A nanobody against a BolA/IbaG family protein

The surface this nanobody covered had two parts: a stretch of β-sheet mixing charged and hydrophobic side chains, and a helical segment near the C-terminus that displayed a phenylalanine. It belonged to our target, a BolA/IbaG family iron-sulfur metabolism protein from Xanthomonadales. Nothing here was measured: all structures and effects on binding were computational predictions.

The target sequence: MDSSVIHNLIAQGLPDAQVEVRGDDGVHFEALVVSAAFEGKLPLARHRMVYATLGELMGGAIHALSVRALTPVEAAARFQD

The starting nanobody: EVQLVESGGGLVQPGGSLRLSCAASGRTDSIYVVGWFRQAPGQEREFVALIWERDGGTDYSDSAKGRFTISRDNAKNTVYLQMNSLKPEDTGVYFCAAADRYDWDTVYWGQGTQVTVSS

Predicted starting complex, target first:
């Protein structure tokens, strides 16, 4: 699986989000997703929002995906840590 | 490695404007987001604005909204901060920073440019 496919699906499903996907081995992927839509949501809810963009591919072609789901303020705070 | 150099700081009267520049060099294709941050003496460094390299999307702190605009010159690897309606409380050292898309824990910082807003 090419990480660009994962990137495009997340970006299409969350059009206001900023998305980075990496997967050195083409099997284990990590996604960084930054969106104001995550404000006020707990991590599980944020992860479900991201996984929903991937539909049937989660659990099929996308076997291992970890997600960092941040608001823009949270993303800015990571610059300083 | 990425190097960032800020410029455009100076002394300006309240109500005035300044445009800061952040010139990036080195492996600039590794950058996915650039931010401006500022620090007044004796205070913690605070977020001002972000610009995302993929689509040019922007995010602002509450103190910057409506007065500051972050932008990018696609050809020059340069990010700008246009600061309008400046106030004394905007005084501080302004830093640009860039995050690496291949190592999300790596952040590159410039050395800062001084902005002083005073009568």
């Amino acid at each position: 699986m090419d990480s660009s496919v994962i990137h495009n699906l997340i970006a299409q499903g969350l059009p206001d989000a900023q998305v980075e996907v990496r997967g050195d081995d083409g099997v284990h992927f990590e996604a960084l997703v930054v969106s104001a839509a995550f404000e006020g949501k707990l991590p599980l809810a944020r992860h479900r929002m991201v996984y929903a963009t991937l539909g049937e591919l989660m659990g099929g072609a996308i076997h291992a995906l970890s997600v960092r789901a941040l608001t823009p303020v949270e993303a800015a705070a990571r610059f300083q840590d | 490695e990425v190097q960032l150099v800020e410029s455009g700081g100076g002394l300006v009267q309240p109500g005035g404007s300044l445009r800061l520049s952040c010139a990036a060099s080195g492996r600039t294709d590794s950058i996915y987001v650039v931010g401006w941050f500022r620090q007044a003496p004796g205070q913690e460094r605070e977020f001002v604005a972000l610009i995302w390299e993929r689509d040019g999307g922007t995010d602002y702190s509450d103190s910057a909204k409506g007065r500051f605009t972050i932008s990018r010159d696609n050809a020059k690897n340069t990010v700008y901060l246009q600061m309008n309606s400046l106030k004394p409380e905007d005084t501080g050292v302004y830093f640009c920073a860039a995050a690496d898309r291949y190592d999300w824990d790596t952040v590159y910082w410039g050395q800062g440019t001084q902005v002083t807003v005073s009568s």

Residues were numbered sequentially along each chain, rather than by an antibody scheme. Each mutant carried one substitution in the binder and was compared with the baseline, the best design up to that point.

1. According to the structural model, phenylalanine in place of Trp52, in CDR2, greatly decreased binding. The tryptophan had rested against the target's Gln18 and Val34, and the mutant could not be placed with confidence. The smaller ring perhaps covered too little of that sheet.

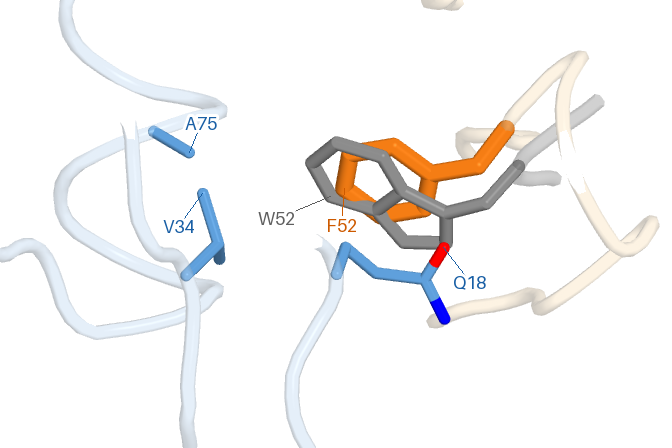
Phenylalanine in place of Trp52 near the target's Gln18, Val34 and Ala75, with the old side chain gray, the new one orange and target residues blue. The close-ups each come from a single predicted structure, whose polar contacts are dashed; the text goes by what most predictions agree on, which may be fewer bonds.

2. Where isoleucine was put in place of Val33, in CDR1, predicted affinity fell steeply. Valine had lain against the target's Phe79; with isoleucine, no reliable binding position emerged. One extra carbon may have been too much for a close fit.

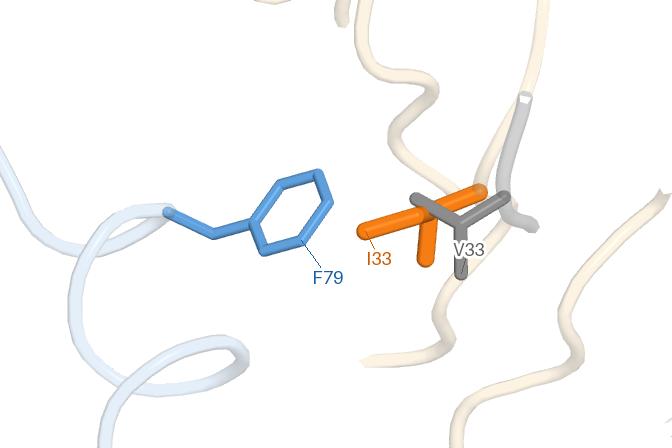
Isoleucine in place of Val33, beside the target's Phe79.

3. Bearing glutamine in place of Ala99, in CDR3, the binder was predicted to bind more strongly. Glutamine kept alanine's contact with the target's Phe79, and the binder's Trp52 now reached target Ala75 too. The longer side chain may have seated the helix more snugly. This mutant became the baseline.

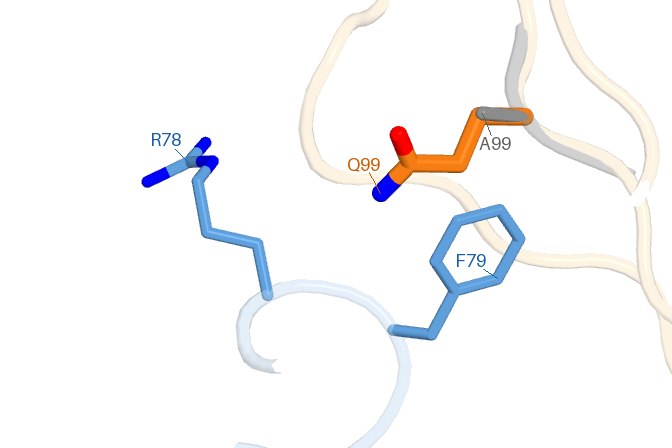
Glutamine in place of Ala99, with the target's Arg78 and Phe79.

4. On this new baseline, the model indicated that phenylalanine in place of Trp52 sharply decreased binding. The tryptophan had spanned the target's Gln18, Val34 and Ala75, linking sheet to helix. Without it, the complex was again uncertain, so Gln99 offered no rescue.

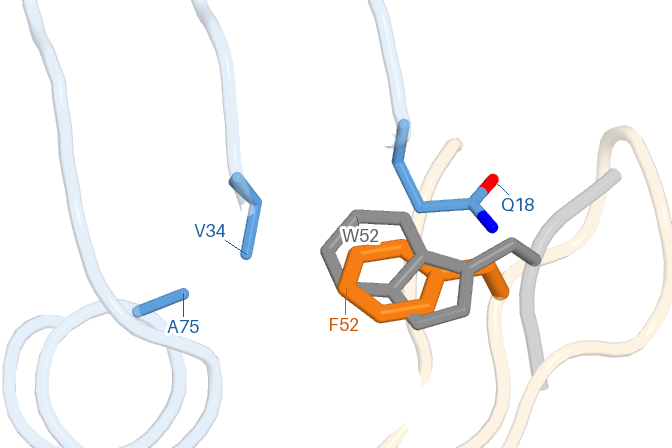
Phenylalanine in place of Trp52, with the target's Gln18, Val34 and Ala75.

5. With asparagine in place of Asp59, in CDR2, computed affinity was essentially preserved. Either residue leaned on the target's Pro72, a contact that should need no charge. The baseline kept aspartate.

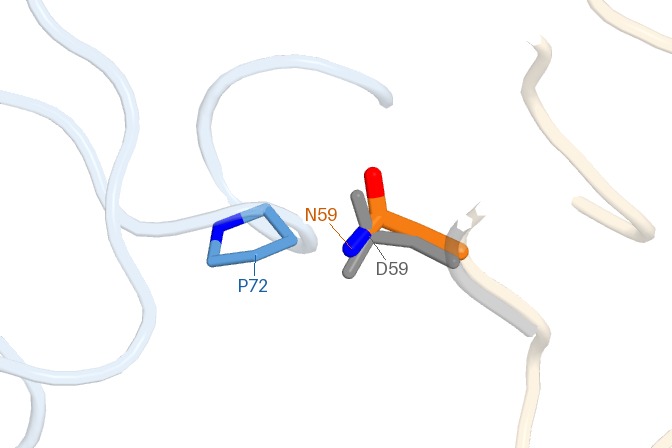
Asparagine in place of Asp59, next to the target's Pro72.

6. Carrying glutamate in place of Tyr32, in CDR1, the binder was expected to bind far less strongly. The tyrosine had covered the target's Glu20 and Leu32, and the mutant found no dependable orientation. An acid would plausibly repel Glu20 and make a poor partner for leucine.

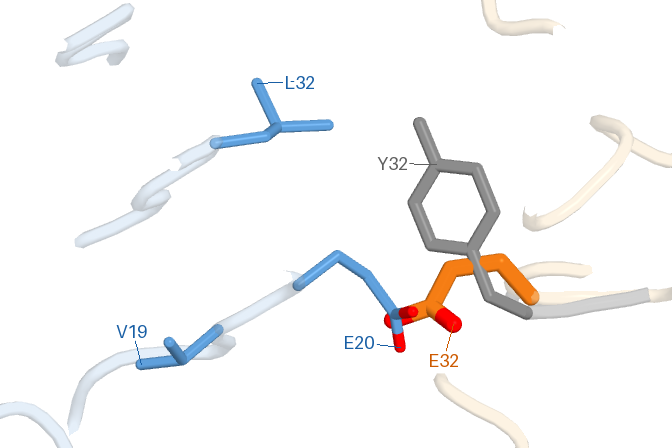
Glutamate in place of Tyr32, overlaid on the baseline's pose, with the target's Val19, Glu20 and Leu32.

7. In the model, asparagine in place of Gly35, in CDR1, greatly decreased binding. Glycine had only grazed the target's Phe79, yet replacing it left the docking unresolved. Its value probably lay in leaving room for that ring.

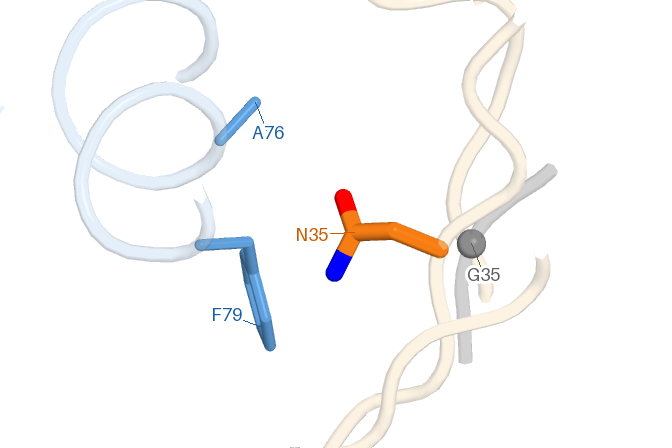
Asparagine in place of Gly35, near the target's Ala76 and Phe79.

8. Where asparagine stood in place of Asp55, in CDR2, predicted affinity climbed. The hydrogen bond to the target's Gln18 survived, and the binder's Arg54 gained one to the backbone of target Val19, though that did not persist in later designs. Shedding a negative charge near the target's acidic Glu20 may have helped. Asn55 joined Gln99 in the baseline.

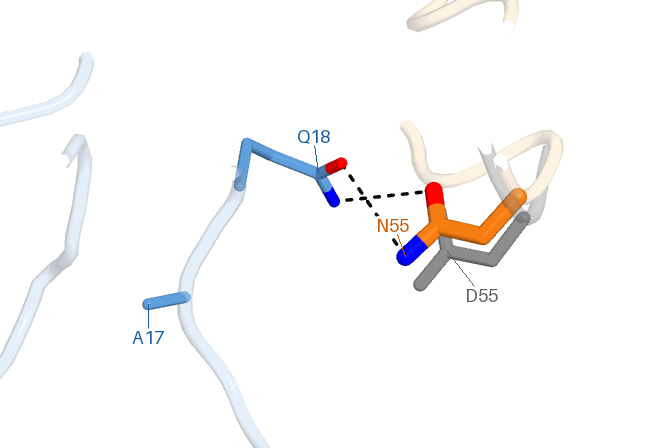
Asparagine in place of Asp55, with the target's Ala17 and Gln18.

9. Bearing asparagine in place of Arg101, in CDR3, the binder bound more strongly in the prediction. A salt bridge to the target's Glu20 gave way to a hydrogen bond with it, and the binder's backbone here now bonded to target Arg22. A short, neutral side chain may have fitted better beside that positive residue. This substitution was also carried forward.

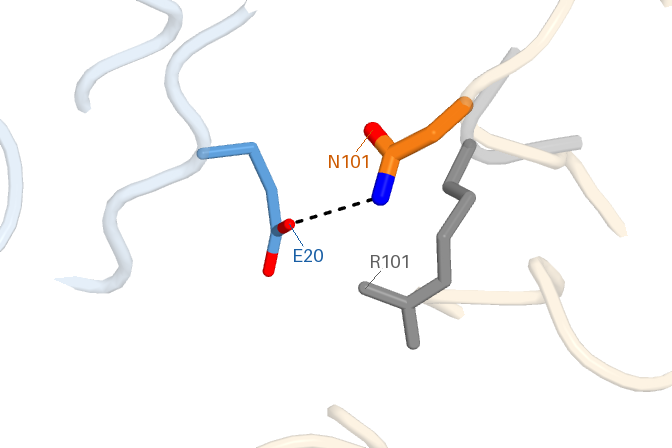
Asparagine in place of Arg101, beside the target's Glu20.

10. According to the model, tyrosine in place of Trp104, in CDR3, decreased binding. Tryptophan had spread across the target's Glu20, Arg22, Glu30, Ala31, Leu32 and Arg68. Tyrosine added hydrogen bonds involving target Arg22 and Arg78 but let go of Ala31 and Arg68, and the binder's Asn101 lost its hydrogen bonds. Broad coverage seemed worth more than the new polar contacts.

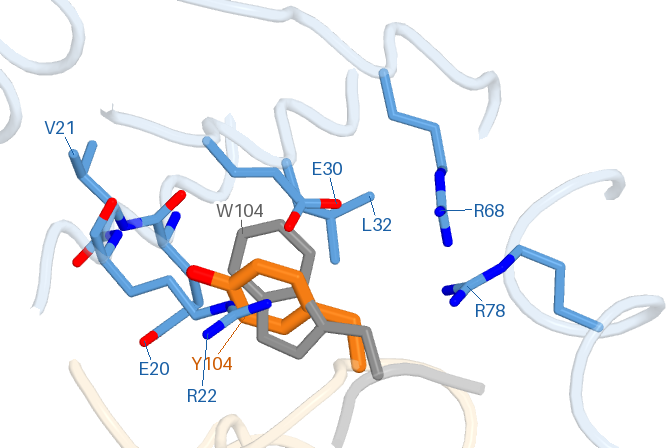
Tyrosine in place of Trp104, among the target's Glu20, Val21, Arg22, Glu30, Leu32, Arg68 and Arg78.

11. With asparagine in place of Asp103, in CDR3, expected affinity held about level. Aspartate had merely brushed the target's Arg22, and asparagine made no lasting contact, so there was apparently little to lose. Aspartate stayed.

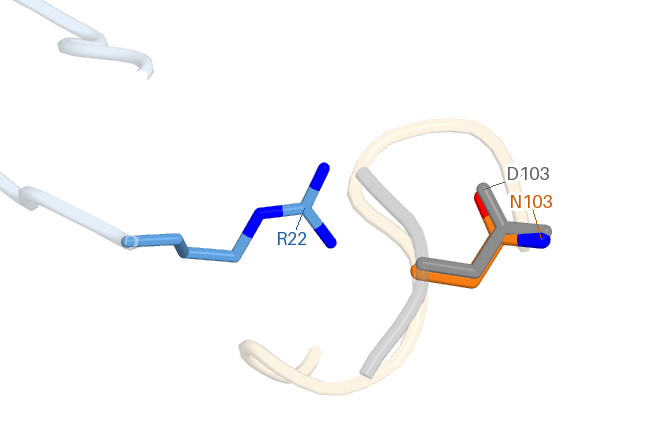
Asparagine in place of Asp103, near the target's Arg22.

12. Carrying proline in place of Val33, the binder was predicted to bind much less strongly. Proline still met the target's Phe79, but the binder's Tyr32 came off target Leu32, and Asn101 lost its backbone bond to target Arg22. Proline's constrained backbone may have displaced its neighbours; like isoleucine, it could not stand in for valine's shape.

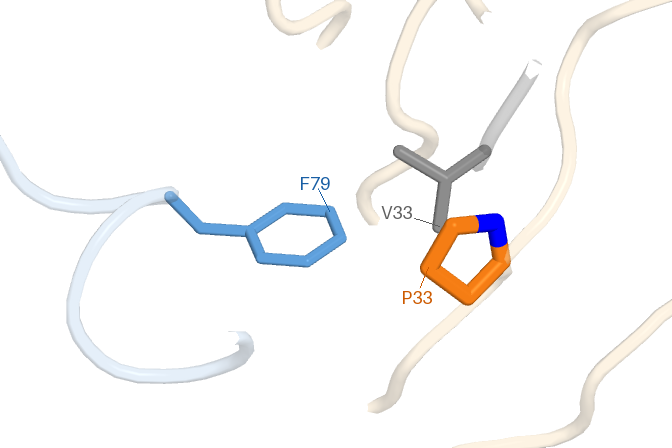
Proline in place of Val33, beside the target's Phe79.

13. In the structural model, asparagine in place of Arg54, in CDR2, decreased binding. Arginine had packed against and hydrogen-bonded to the target's His7 while forming a salt bridge with Glu20. Asparagine hydrogen-bonded to Glu20 and the Val19 backbone but missed His7. Here, unlike at binder position 101, arginine's reach and charge appeared useful.

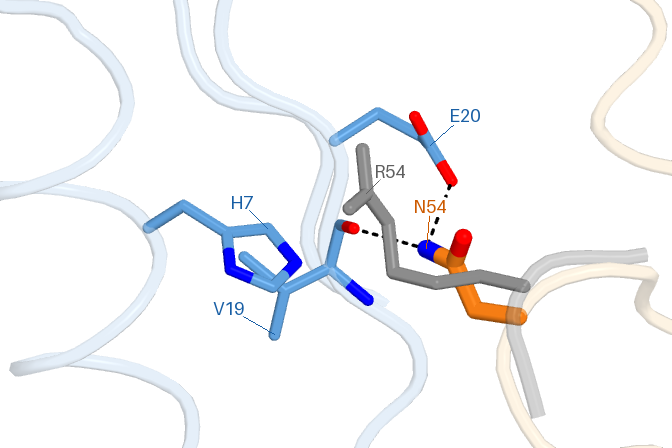
Asparagine in place of Arg54, with the target's His7, Val19 and Glu20.

14. Where tryptophan was put in place of Leu50, in CDR2, computed affinity slipped. It kept leucine's contacts with the target's Ala76 and Phe79 and added Ala75. However, the binder's Trp52 lost that same Ala75, and Trp109 lost Phe79, suggesting that the bulk crowded out other packing.

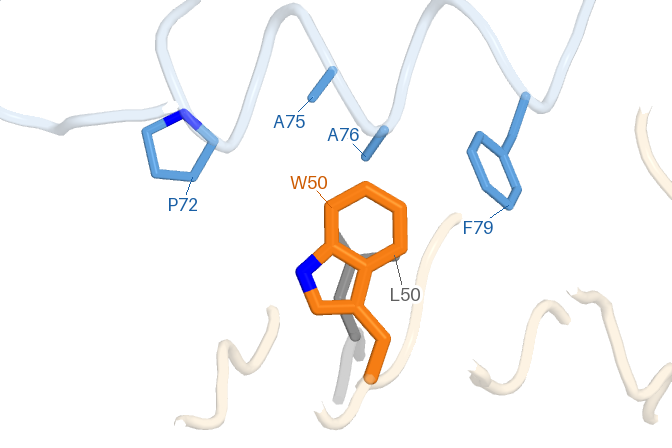
Tryptophan in place of Leu50, with the target's Pro72, Ala75, Ala76 and Phe79.

15. Bearing serine in place of Asp105, in CDR3, the binder had roughly unchanged predicted strength. Salt bridges to the target's Arg68 and Arg78 dwindled to a faint touch on Arg78, and Asn101 lost its backbone bond to target Arg22. New packing, of the binder's Phe37 on target Ala76 and Trp104 on target Val21, might have compensated. The baseline was unchanged.

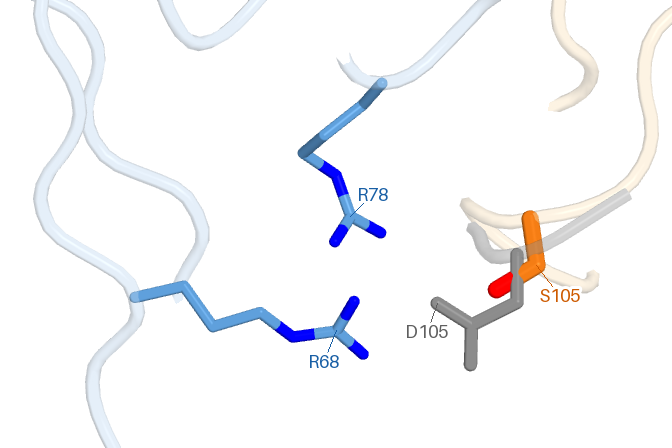
Serine in place of Asp105, facing the target's Arg68 and Arg78.

16. According to the model, valine in place of Asp105 left binding largely unaffected. Valine too only skimmed the target's Arg78, with the salt bridges and Asn101's backbone bond gone, and the binder's Phe37 parted from target Gln80. With no compensating contacts this time, the simpler inference was that those salt bridges added little overall. Aspartate was retained.

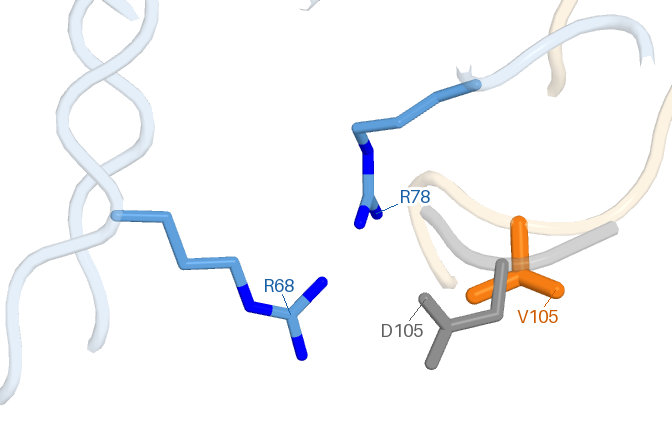
Valine in place of Asp105, facing the target's Arg68 and Arg78.

17. With asparagine in place of Leu50, predicted affinity plunged. Leucine's packing on the target's Ala76 and Phe79 shrank to a glancing contact with Phe79. The binder's Asp59 also left target Pro72, although Asn101 gained packing on target Glu20. Taken with the tryptophan mutant, this suggested a need for a medium-sized hydrophobic residue.

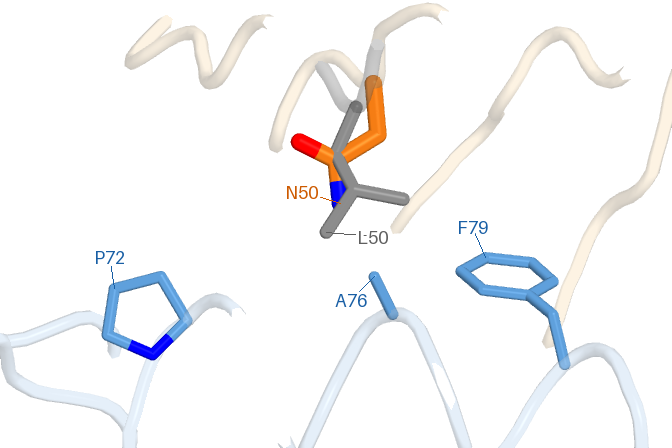
Asparagine in place of Leu50, with the target's Pro72, Ala76 and Phe79.

18. Carrying phenylalanine in place of Trp52, the current baseline was expected to bind far less strongly. This time a complex could be read: phenylalanine touched the target's Gln18 and Val34 but fell short of Ala75. The binder's Leu50 lost target Phe79, and the backbone bonds from its Arg45 to target Gln80 and Asn101 to target Arg22 disappeared, despite new Asn101 packing on Glu20. The larger ring seemed to steady the wider interface.

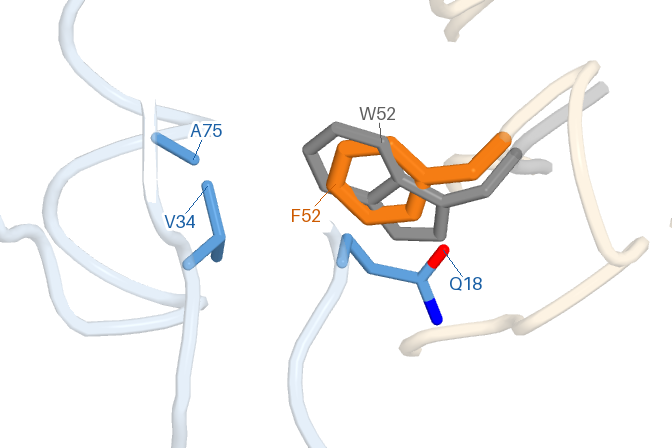
Phenylalanine in place of Trp52, alongside the target's Gln18, Val34 and Ala75.

The best design overall was mutant 9, combining Asn55, Gln99 and Asn101. Its interface was modelled with confidence, and its predicted binding was far better than the starting nanobody's.

The final sequence: EVQLVESGGGLVQPGGSLRLSCAASGRTDSIYVVGWFRQAPGQEREFVALIWERNGGTDYSDSAKGRFTISRDNAKNTVYLQMNSLKPEDTGVYFCAAQDNYDWDTVYWGQGTQVTVSS

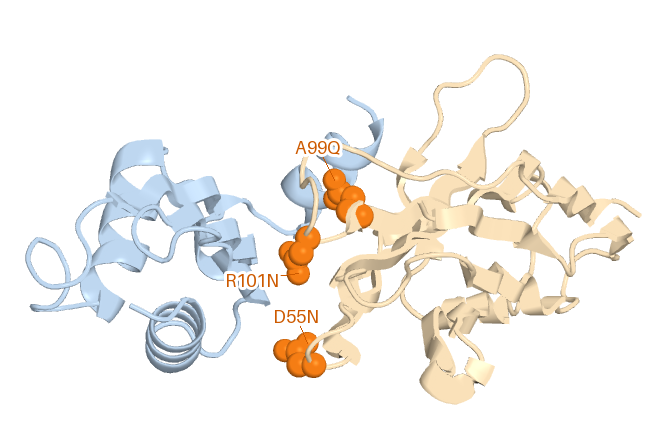
The whole final complex, with the target pale blue, the binder pale orange and side chains that differ from the start as orange spheres.

So what did this target want? Around its Phe79 and Ala76, the predictions favored a close-fitting, mostly hydrophobic cradle: valine at binder position 33, glycine at 35, leucine at 50 and glutamine at 99. Phe37, Phe47, Ala97, Val107 and Trp109 completed that cradle but were never varied. Over the target's sheet, they favored broad aromatic rings, with tyrosine at binder position 32 and tryptophans at 52 and 104.

Among the binder's polar positions, they favored arginine at 54, reaching the target's His7 and Glu20, and neutral asparagines at 55 and 101. Positions 59, 103 and 105 tolerated losing their charge. The predictions argued against shrinking those tryptophans, crowding Phe79, putting proline at 33 or a polar residue at 50, and setting an acid against the target's Glu20.